# Mutations in a minibinder designed against a Solanum TF-B3 domain-containing protein

The target was a TF-B3 domain-containing protein from Solanum.

Target sequence: MTTHSAHVQGHQMIKKTVTQFERSTKLLVLPFAIALEYVFRHLMKEMVQLVEKGNILCVQLWDVTDDNNHKNYENTYVVKMEPCEDYAIYCDDLFENCELSYGDEIEIYWDSNTNNFKFKLIN

Starting binder sequence: MGISKEELLKIMDYTIKASEKEGIGAFLLGAMHLKKLKKKGIDKAFKEAQELLKFMLPYLEAYYEKKGNKEMAEKMKEFQKLVNQ

All structures and effects described here were computed from models of the complex, and none was measured.

## The edge of helix 3 and the start of helix 2

The first mutant carried E51Q, at a glutamate in binder helix 3 that only grazed target Ser24. Predicted affinity was essentially unchanged, and the starting design remained the parent. Gln51 brushed the same serine, suggesting that the charge at this peripheral site mattered little.

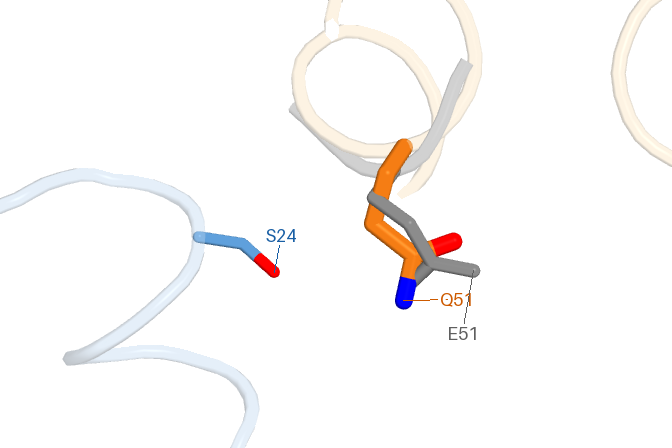
E51Q beside target Ser24, with the old side chain in gray, the new one in orange and target residues in blue. The close-ups each come from a single predicted structure, whose polar contacts are dashed; the discussion ignores those that don't recur across predictions.

A26Y replaced a small helix 2 residue that rested against target Val79. Predicted affinity fell, and the mutation was dropped. The tyrosine reached target Leu27 and Met81 but gave up Val79, so the ring may have been too bulky to settle where the methyl group had been.

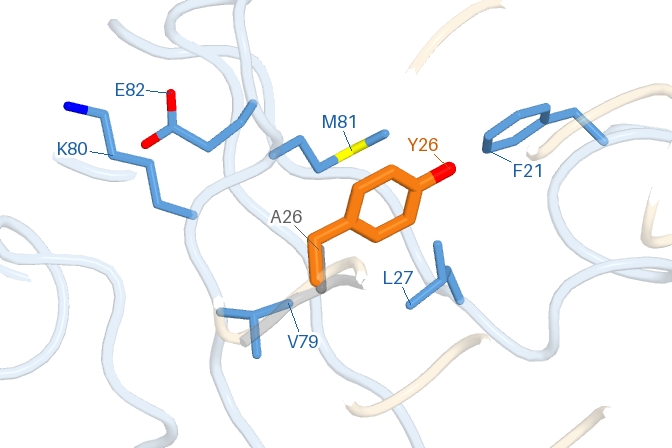
A26Y among target Phe21, Leu27, Val79, Lys80, Met81 and Glu82.

G25R added a long, charged side chain to a helix 2 glycine whose backbone was hydrogen-bonded to that of target Gly54. A steep fall in predicted affinity followed, and the parent was kept. The mutant could not be placed reliably on the target. Such a close approach of two backbones probably left no room for arginine.

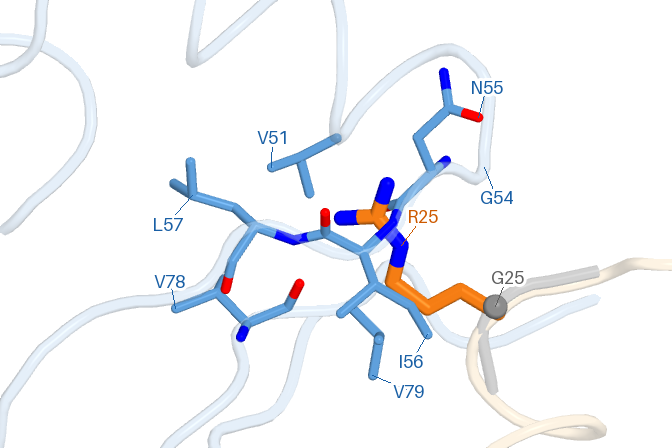
G25R overlaid on the parent's pose, near target Gly54, Asn55, Ile56 and Val79.

In the loop just before helix 2, I24K exchanged an isoleucine that lay against target Glu82. Predicted affinity rose sharply, and this mutant became the parent. Lys24 kept the Glu82 contact and added a hydrogen bond to the backbone of target Lys53. Elsewhere, binder Phe27 met Glu82, Leu28 met target Ile56 and Glu51 formed a hydrogen bond to target Ser24, although binder His33 lost its bond to target Tyr90. A long side chain ending in an amine seemed well suited to a site offering both a backbone carbonyl and a nearby acid.

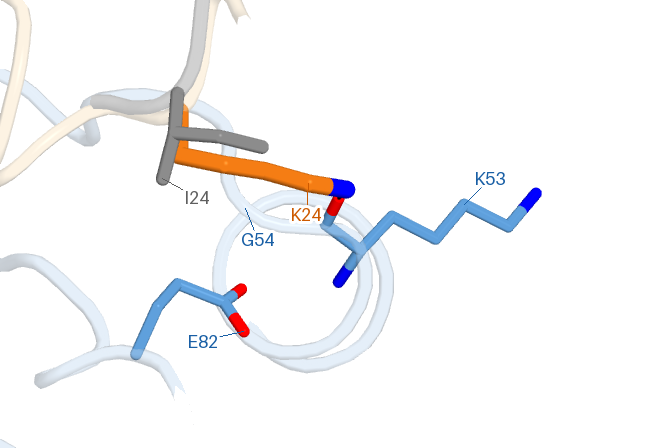
I24K with target Lys53, Gly54 and Glu82.

## Contacts along helices 2 and 3

The next mutant combined L28I and K36R in helix 2, where Leu28 touched target Ile56 and Lys36 formed a salt bridge with target Asp92. Predicted affinity dropped far below that of the parent, and neither mutation was retained. No dependable binding mode emerged, even though both changes were chemically conservative. Isoleucine's branch near the backbone or arginine's larger head could have disturbed the fit, but their effects were not separated.

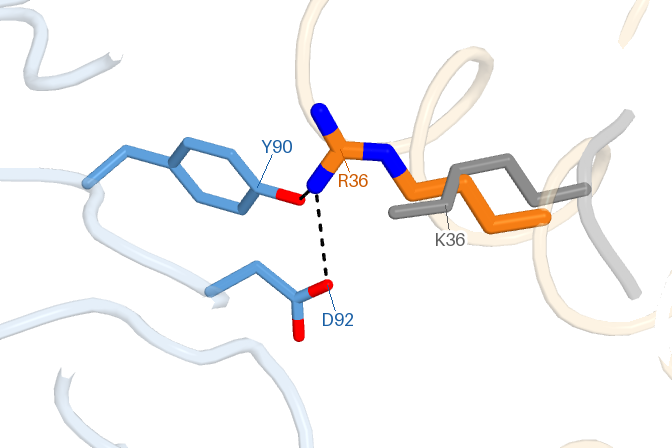
K36R with target Tyr90 and Asp92.

F55Y and Y59L altered two aromatic residues of helix 3. Phe55 had lain across target Gln20, Phe21 and Ser24, and Tyr59 against Phe21 and Met81. The pair lowered predicted affinity greatly and was discarded. Tyr55 no longer reached Gln20, and Leu59 no longer reached Met81. Binder Glu51 also left Ser24 and Lys66 left target Pro83, while the bond from His33 to Tyr90 returned. Helix 3 appeared to have loosened along its length, through either mutation or both.

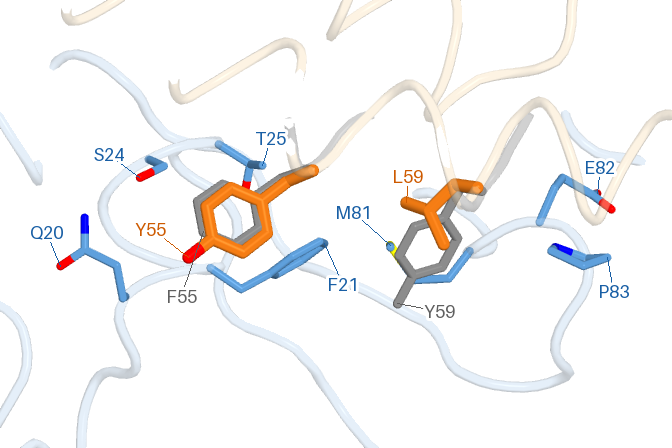
F55Y and Y59L with target Gln20, Phe21, Ser24, Met81 and Pro83.

K24L revisited the loop lysine, which bonded to the backbone of target Lys53 and leaned on Glu82. The loss in predicted affinity was large, so Lys24 stayed. Leucine still touched Glu82 but could not make the hydrogen bond, and the contacts that Phe27, Leu28 and Glu51 had gained with the lysine disappeared. Since isoleucine and leucine both fared much worse than lysine, the polar, charged tip was probably what counted.

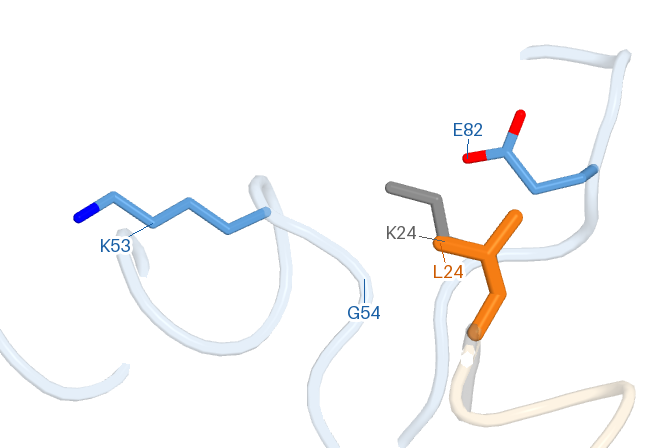
K24L with target Lys53, Gly54 and Glu82.

L52I and A62V were introduced together in helix 3, at residues touching target Thr25 and Pro83, respectively. Predicted affinity fell heavily, leaving the parent in place. The model found no convincing arrangement of the complex. Both replacements branch at the beta carbon, which is less favorable in a helix and may have crowded the target, though neither could be blamed individually.

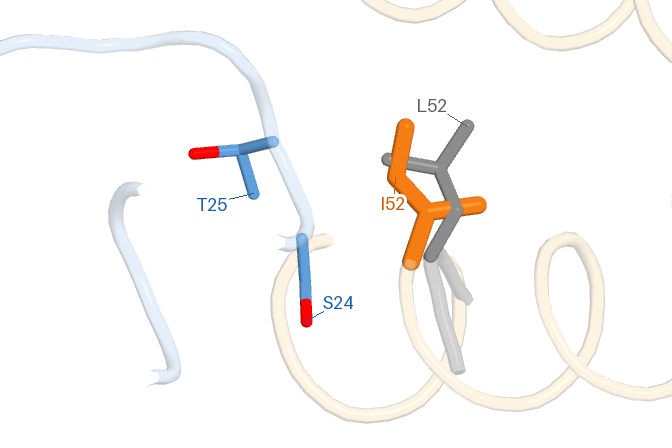
L52I beside target Ser24 and Thr25.

Another helix 2 mutant paired L28K, at the contact with target Ile56, with H33A, at a histidine then resting on target Lys26. It showed a large decline in predicted affinity and was set aside. Its position on the target was uncertain. Placing a charge beside a hydrophobic residue and removing the imidazole ring were both plausible causes.

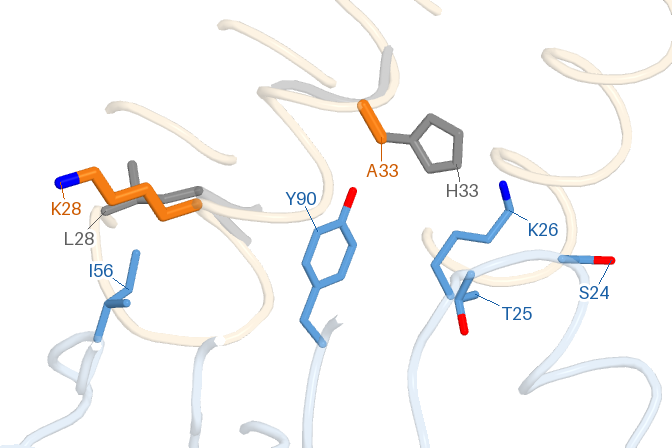
H33A and L28K overlaid on the parent's pose, with target Lys26, Ile56 and Tyr90.

L28F enlarged the leucine next to target Ile56, while F55H put a smaller, polar ring in place of the phenylalanine on target Gln20, Phe21 and Ser24. Together they reduced predicted affinity substantially, and the parent was unchanged. Phe28 still touched Ile56, and His55 kept Phe21 and Ser24 but not Gln20. Binder Lys24 shifted from Glu82 toward Gly54, and Glu51 lost Ser24. A hydrogen bond from His33 to Tyr90 and a salt bridge from Glu48 to target Lys26 appeared without offsetting the loss. The larger residue at position 28 may have displaced the binder, but it was not tested alone.

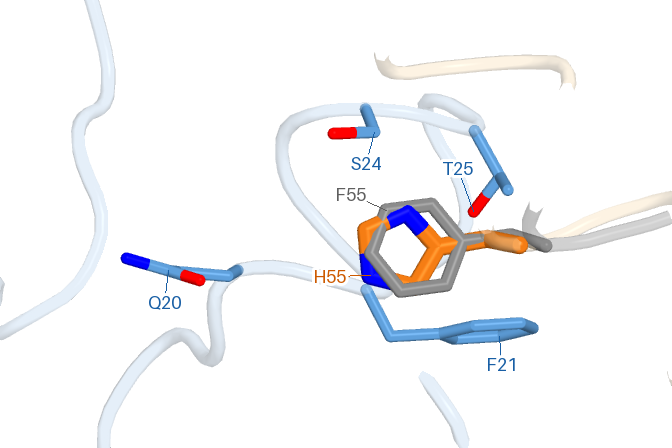
F55H with target Gln20, Phe21, Ser24 and Thr25.

E48D shortened a helix 3 glutamate that made only marginal contact with target Lys26 in the parent. Predicted affinity went down, and Glu48 was retained. Asp48 had no persistent partner on the target. The shorter side chain may have held its charge too far from the lysine, and aspartate is also a poorer helix former.

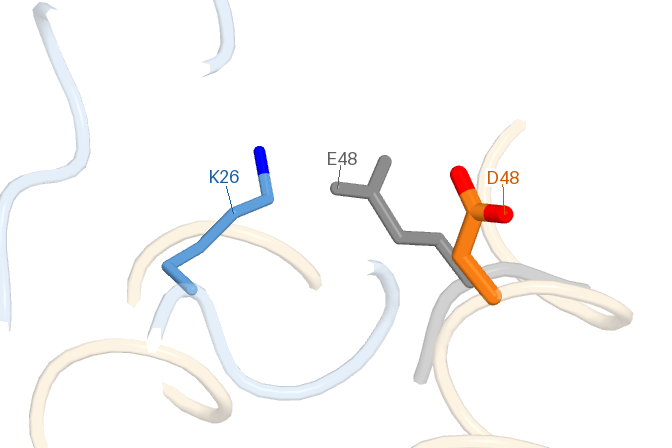
E48D and target Lys26.

## The surfaces around target Phe21 and Tyr90

F55H was next combined with L37Y. Phe55 touched target Gln20, Phe21 and Ser24, whereas Leu37 in helix 2 had no stable contact with the target. Predicted affinity rose, and both mutations passed into the new parent. His55 touched only Phe21, and Tyr37 remained off the interface. Binder His33 moved from target Lys26 to Tyr90, lying against it and forming a hydrogen bond, while the Leu28 contact with Ile56 and the Glu51 bond to Ser24 were lost. These exchanges did not clearly explain the gain, nor could this mutant apportion it between the two mutations.

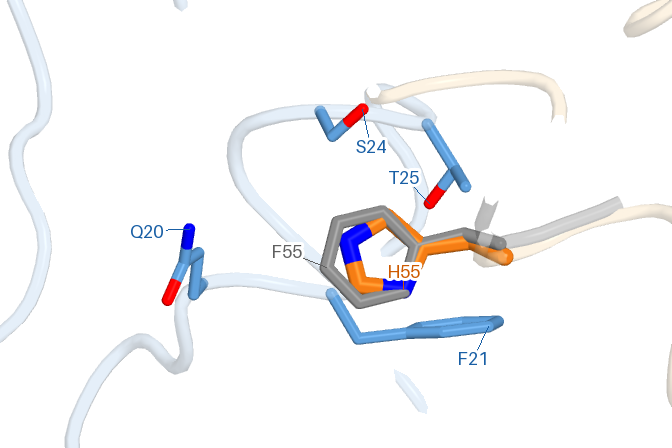
F55H, from the mutant that also carried L37Y, with target Gln20, Phe21, Ser24 and Thr25.

L29I changed the shape of a helix 2 leucine nestled among target Ile56, Tyr77, Val79 and Tyr90. Predicted affinity was much lower, and the mutation was not kept. Ile29 held on to Val79 and Tyr90 and picked up target Leu27, but it lost Ile56 and Tyr77. Binder Ala26 also came away from Val79. As the two residues are isomers, this hydrophobic pocket seemed to select for leucine's shape as well as its nonpolar character.

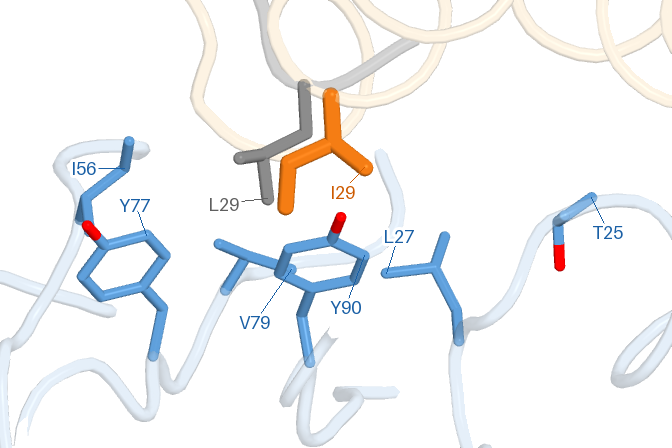
L29I among target Leu27, Ile56, Tyr77, Val79 and Tyr90.

L29V shortened the same pocket residue and was accompanied by H33V, at the histidine that bonded to target Tyr90 and lay against both it and Asp92. Again predicted affinity fell steeply, and the parent stood. No well-defined complex was obtained. Valine at position 29 shares isoleucine's early branch and has less reach, while at position 33 it cannot form a side-chain hydrogen bond, so either change could have contributed.

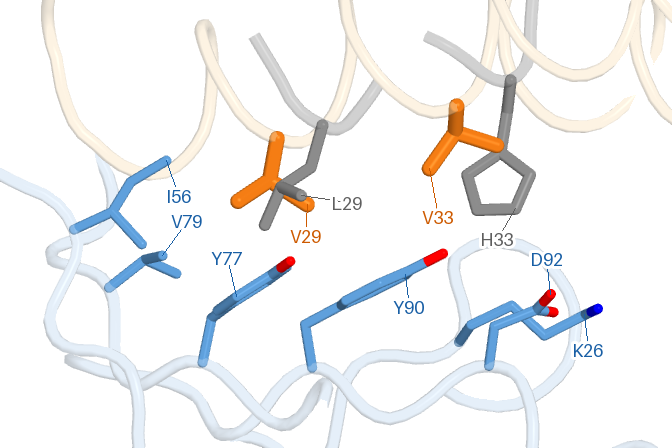
L29V and H33V with target Ile56, Tyr77, Val79, Tyr90 and Asp92.

H55F restored the original residue at the helix 3 contact with target Phe21, leaving Tyr37 in place. The reversion caused a major fall in predicted affinity, so His55 was kept. The model could no longer dock the binder with confidence. Histidine was therefore important in the presence of Tyr37, although phenylalanine had been accommodated alongside Leu37 and histidine had fared poorly alongside Phe28. The preference apparently depended on the rest of the binder, for reasons the contacts did not reveal.

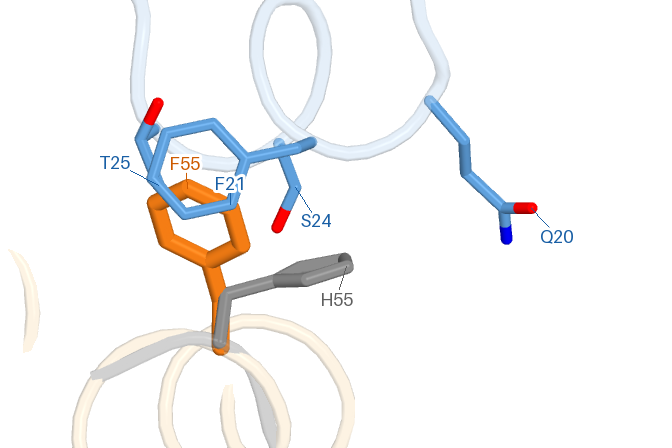
H55F overlaid on the parent's pose, with target Gln20, Phe21, Ser24 and Thr25.

## The target loop from Met81 to Cys84

A62Y and K66Y placed tyrosines at two helix 3 positions that touched target Pro83, with Lys66 also hydrogen-bonded to the proline's backbone. Predicted affinity declined sharply, and both were rejected. The modelled placement was unreliable. Two large rings may have crowded the loop, and the lysine's amine was removed as well.

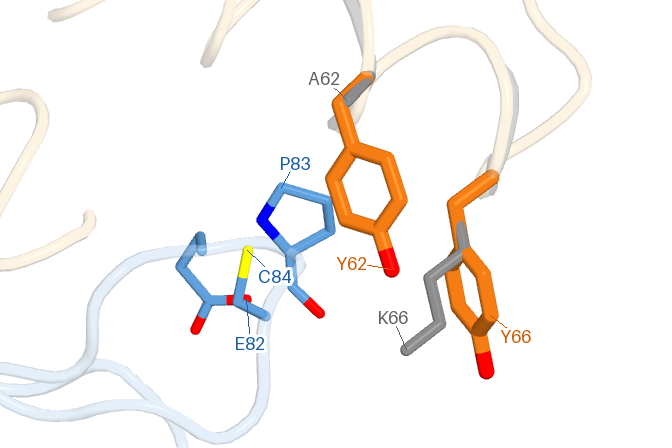
K66Y and A62Y overlaid on the parent's pose, beside target Glu82, Pro83 and Cys84.

A26N returned to the helix 2 alanine that rested on target Val79. Predicted affinity increased, and the mutation was carried forward. Asn26 lay against target Met81 and Glu82 and formed a hydrogen bond to the Glu82 backbone. Tyrosine had also reached Met81 in an earlier parent but made no such bond, which suggested that the site suited a compact polar group able to pair with the exposed main chain.

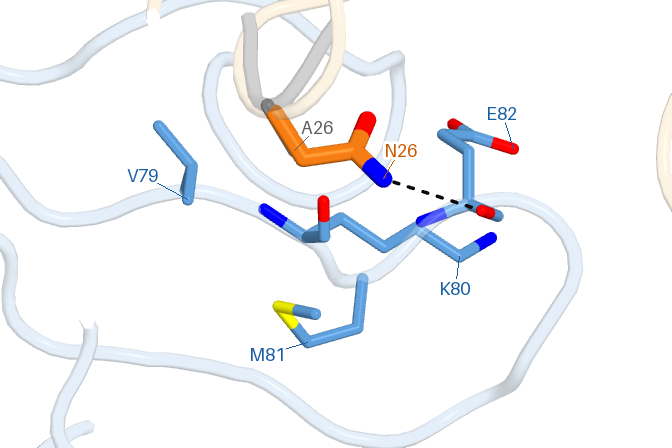
A26N with target Val79, Lys80, Met81 and Glu82.

## The interface as a whole

The A26N mutant was the best design overall. It carried I24K, A26N, L37Y and F55H, and its predicted affinity was far above that of the starting binder, with a confidently modelled interface.

Final binder sequence: MGISKEELLKIMDYTIKASEKEGKGNFLLGAMHLKKYKKKGIDKAFKEAQELLKHMLPYLEAYYEKKGNKEMAEKMKEFQKLVNQ

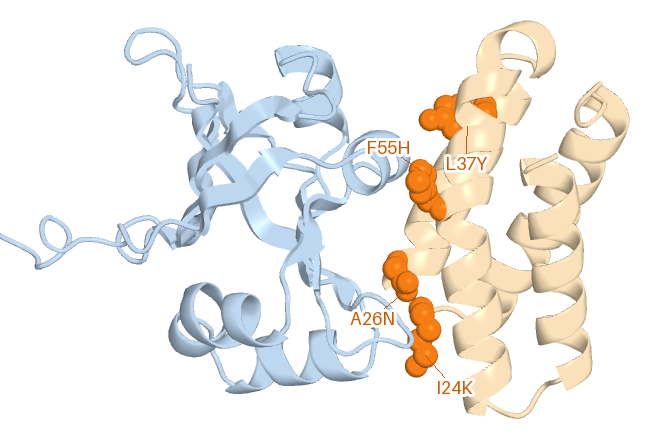
The final complex, with the target in pale blue, the binder in pale orange and side chains that differ from the start as orange spheres.

The predictions favored a hydrophobic anchor flanked by hydrogen bonds to the target backbone. Binder Leu29 filled the pocket of target Ile56, Tyr77, Val79 and Tyr90, supported by Leu28 on Ile56 and Met32 on Tyr90. Beside it, the preferred residues were lysine at position 24 to reach the Lys53 backbone, glycine at 25 to approach Gly54, and asparagine at 26 to reach the Glu82 backbone. Binder His33 bonded to target Tyr90 and Lys36 paired with Asp92, although neither was varied alone.

On helix 3, the favored design covered target Phe21 with the rings of His55 and Tyr59, with histidine's advantage established only alongside Tyr37. Binder Leu52 met target Thr25, and Ala62, Tyr63 and Lys66 lined Pro83. Glutamate was preferred to aspartate at position 48, while position 51 tolerated glutamine in the starting design.

The predictions argued against an aliphatic residue at position 24, bulky side chains at 25 or 26, and beta-branching at 29. Paired mutations that replaced Leu28 or Tyr59, or enlarged Ala62, were also disfavored, though the responsible mutation in each pair remained uncertain.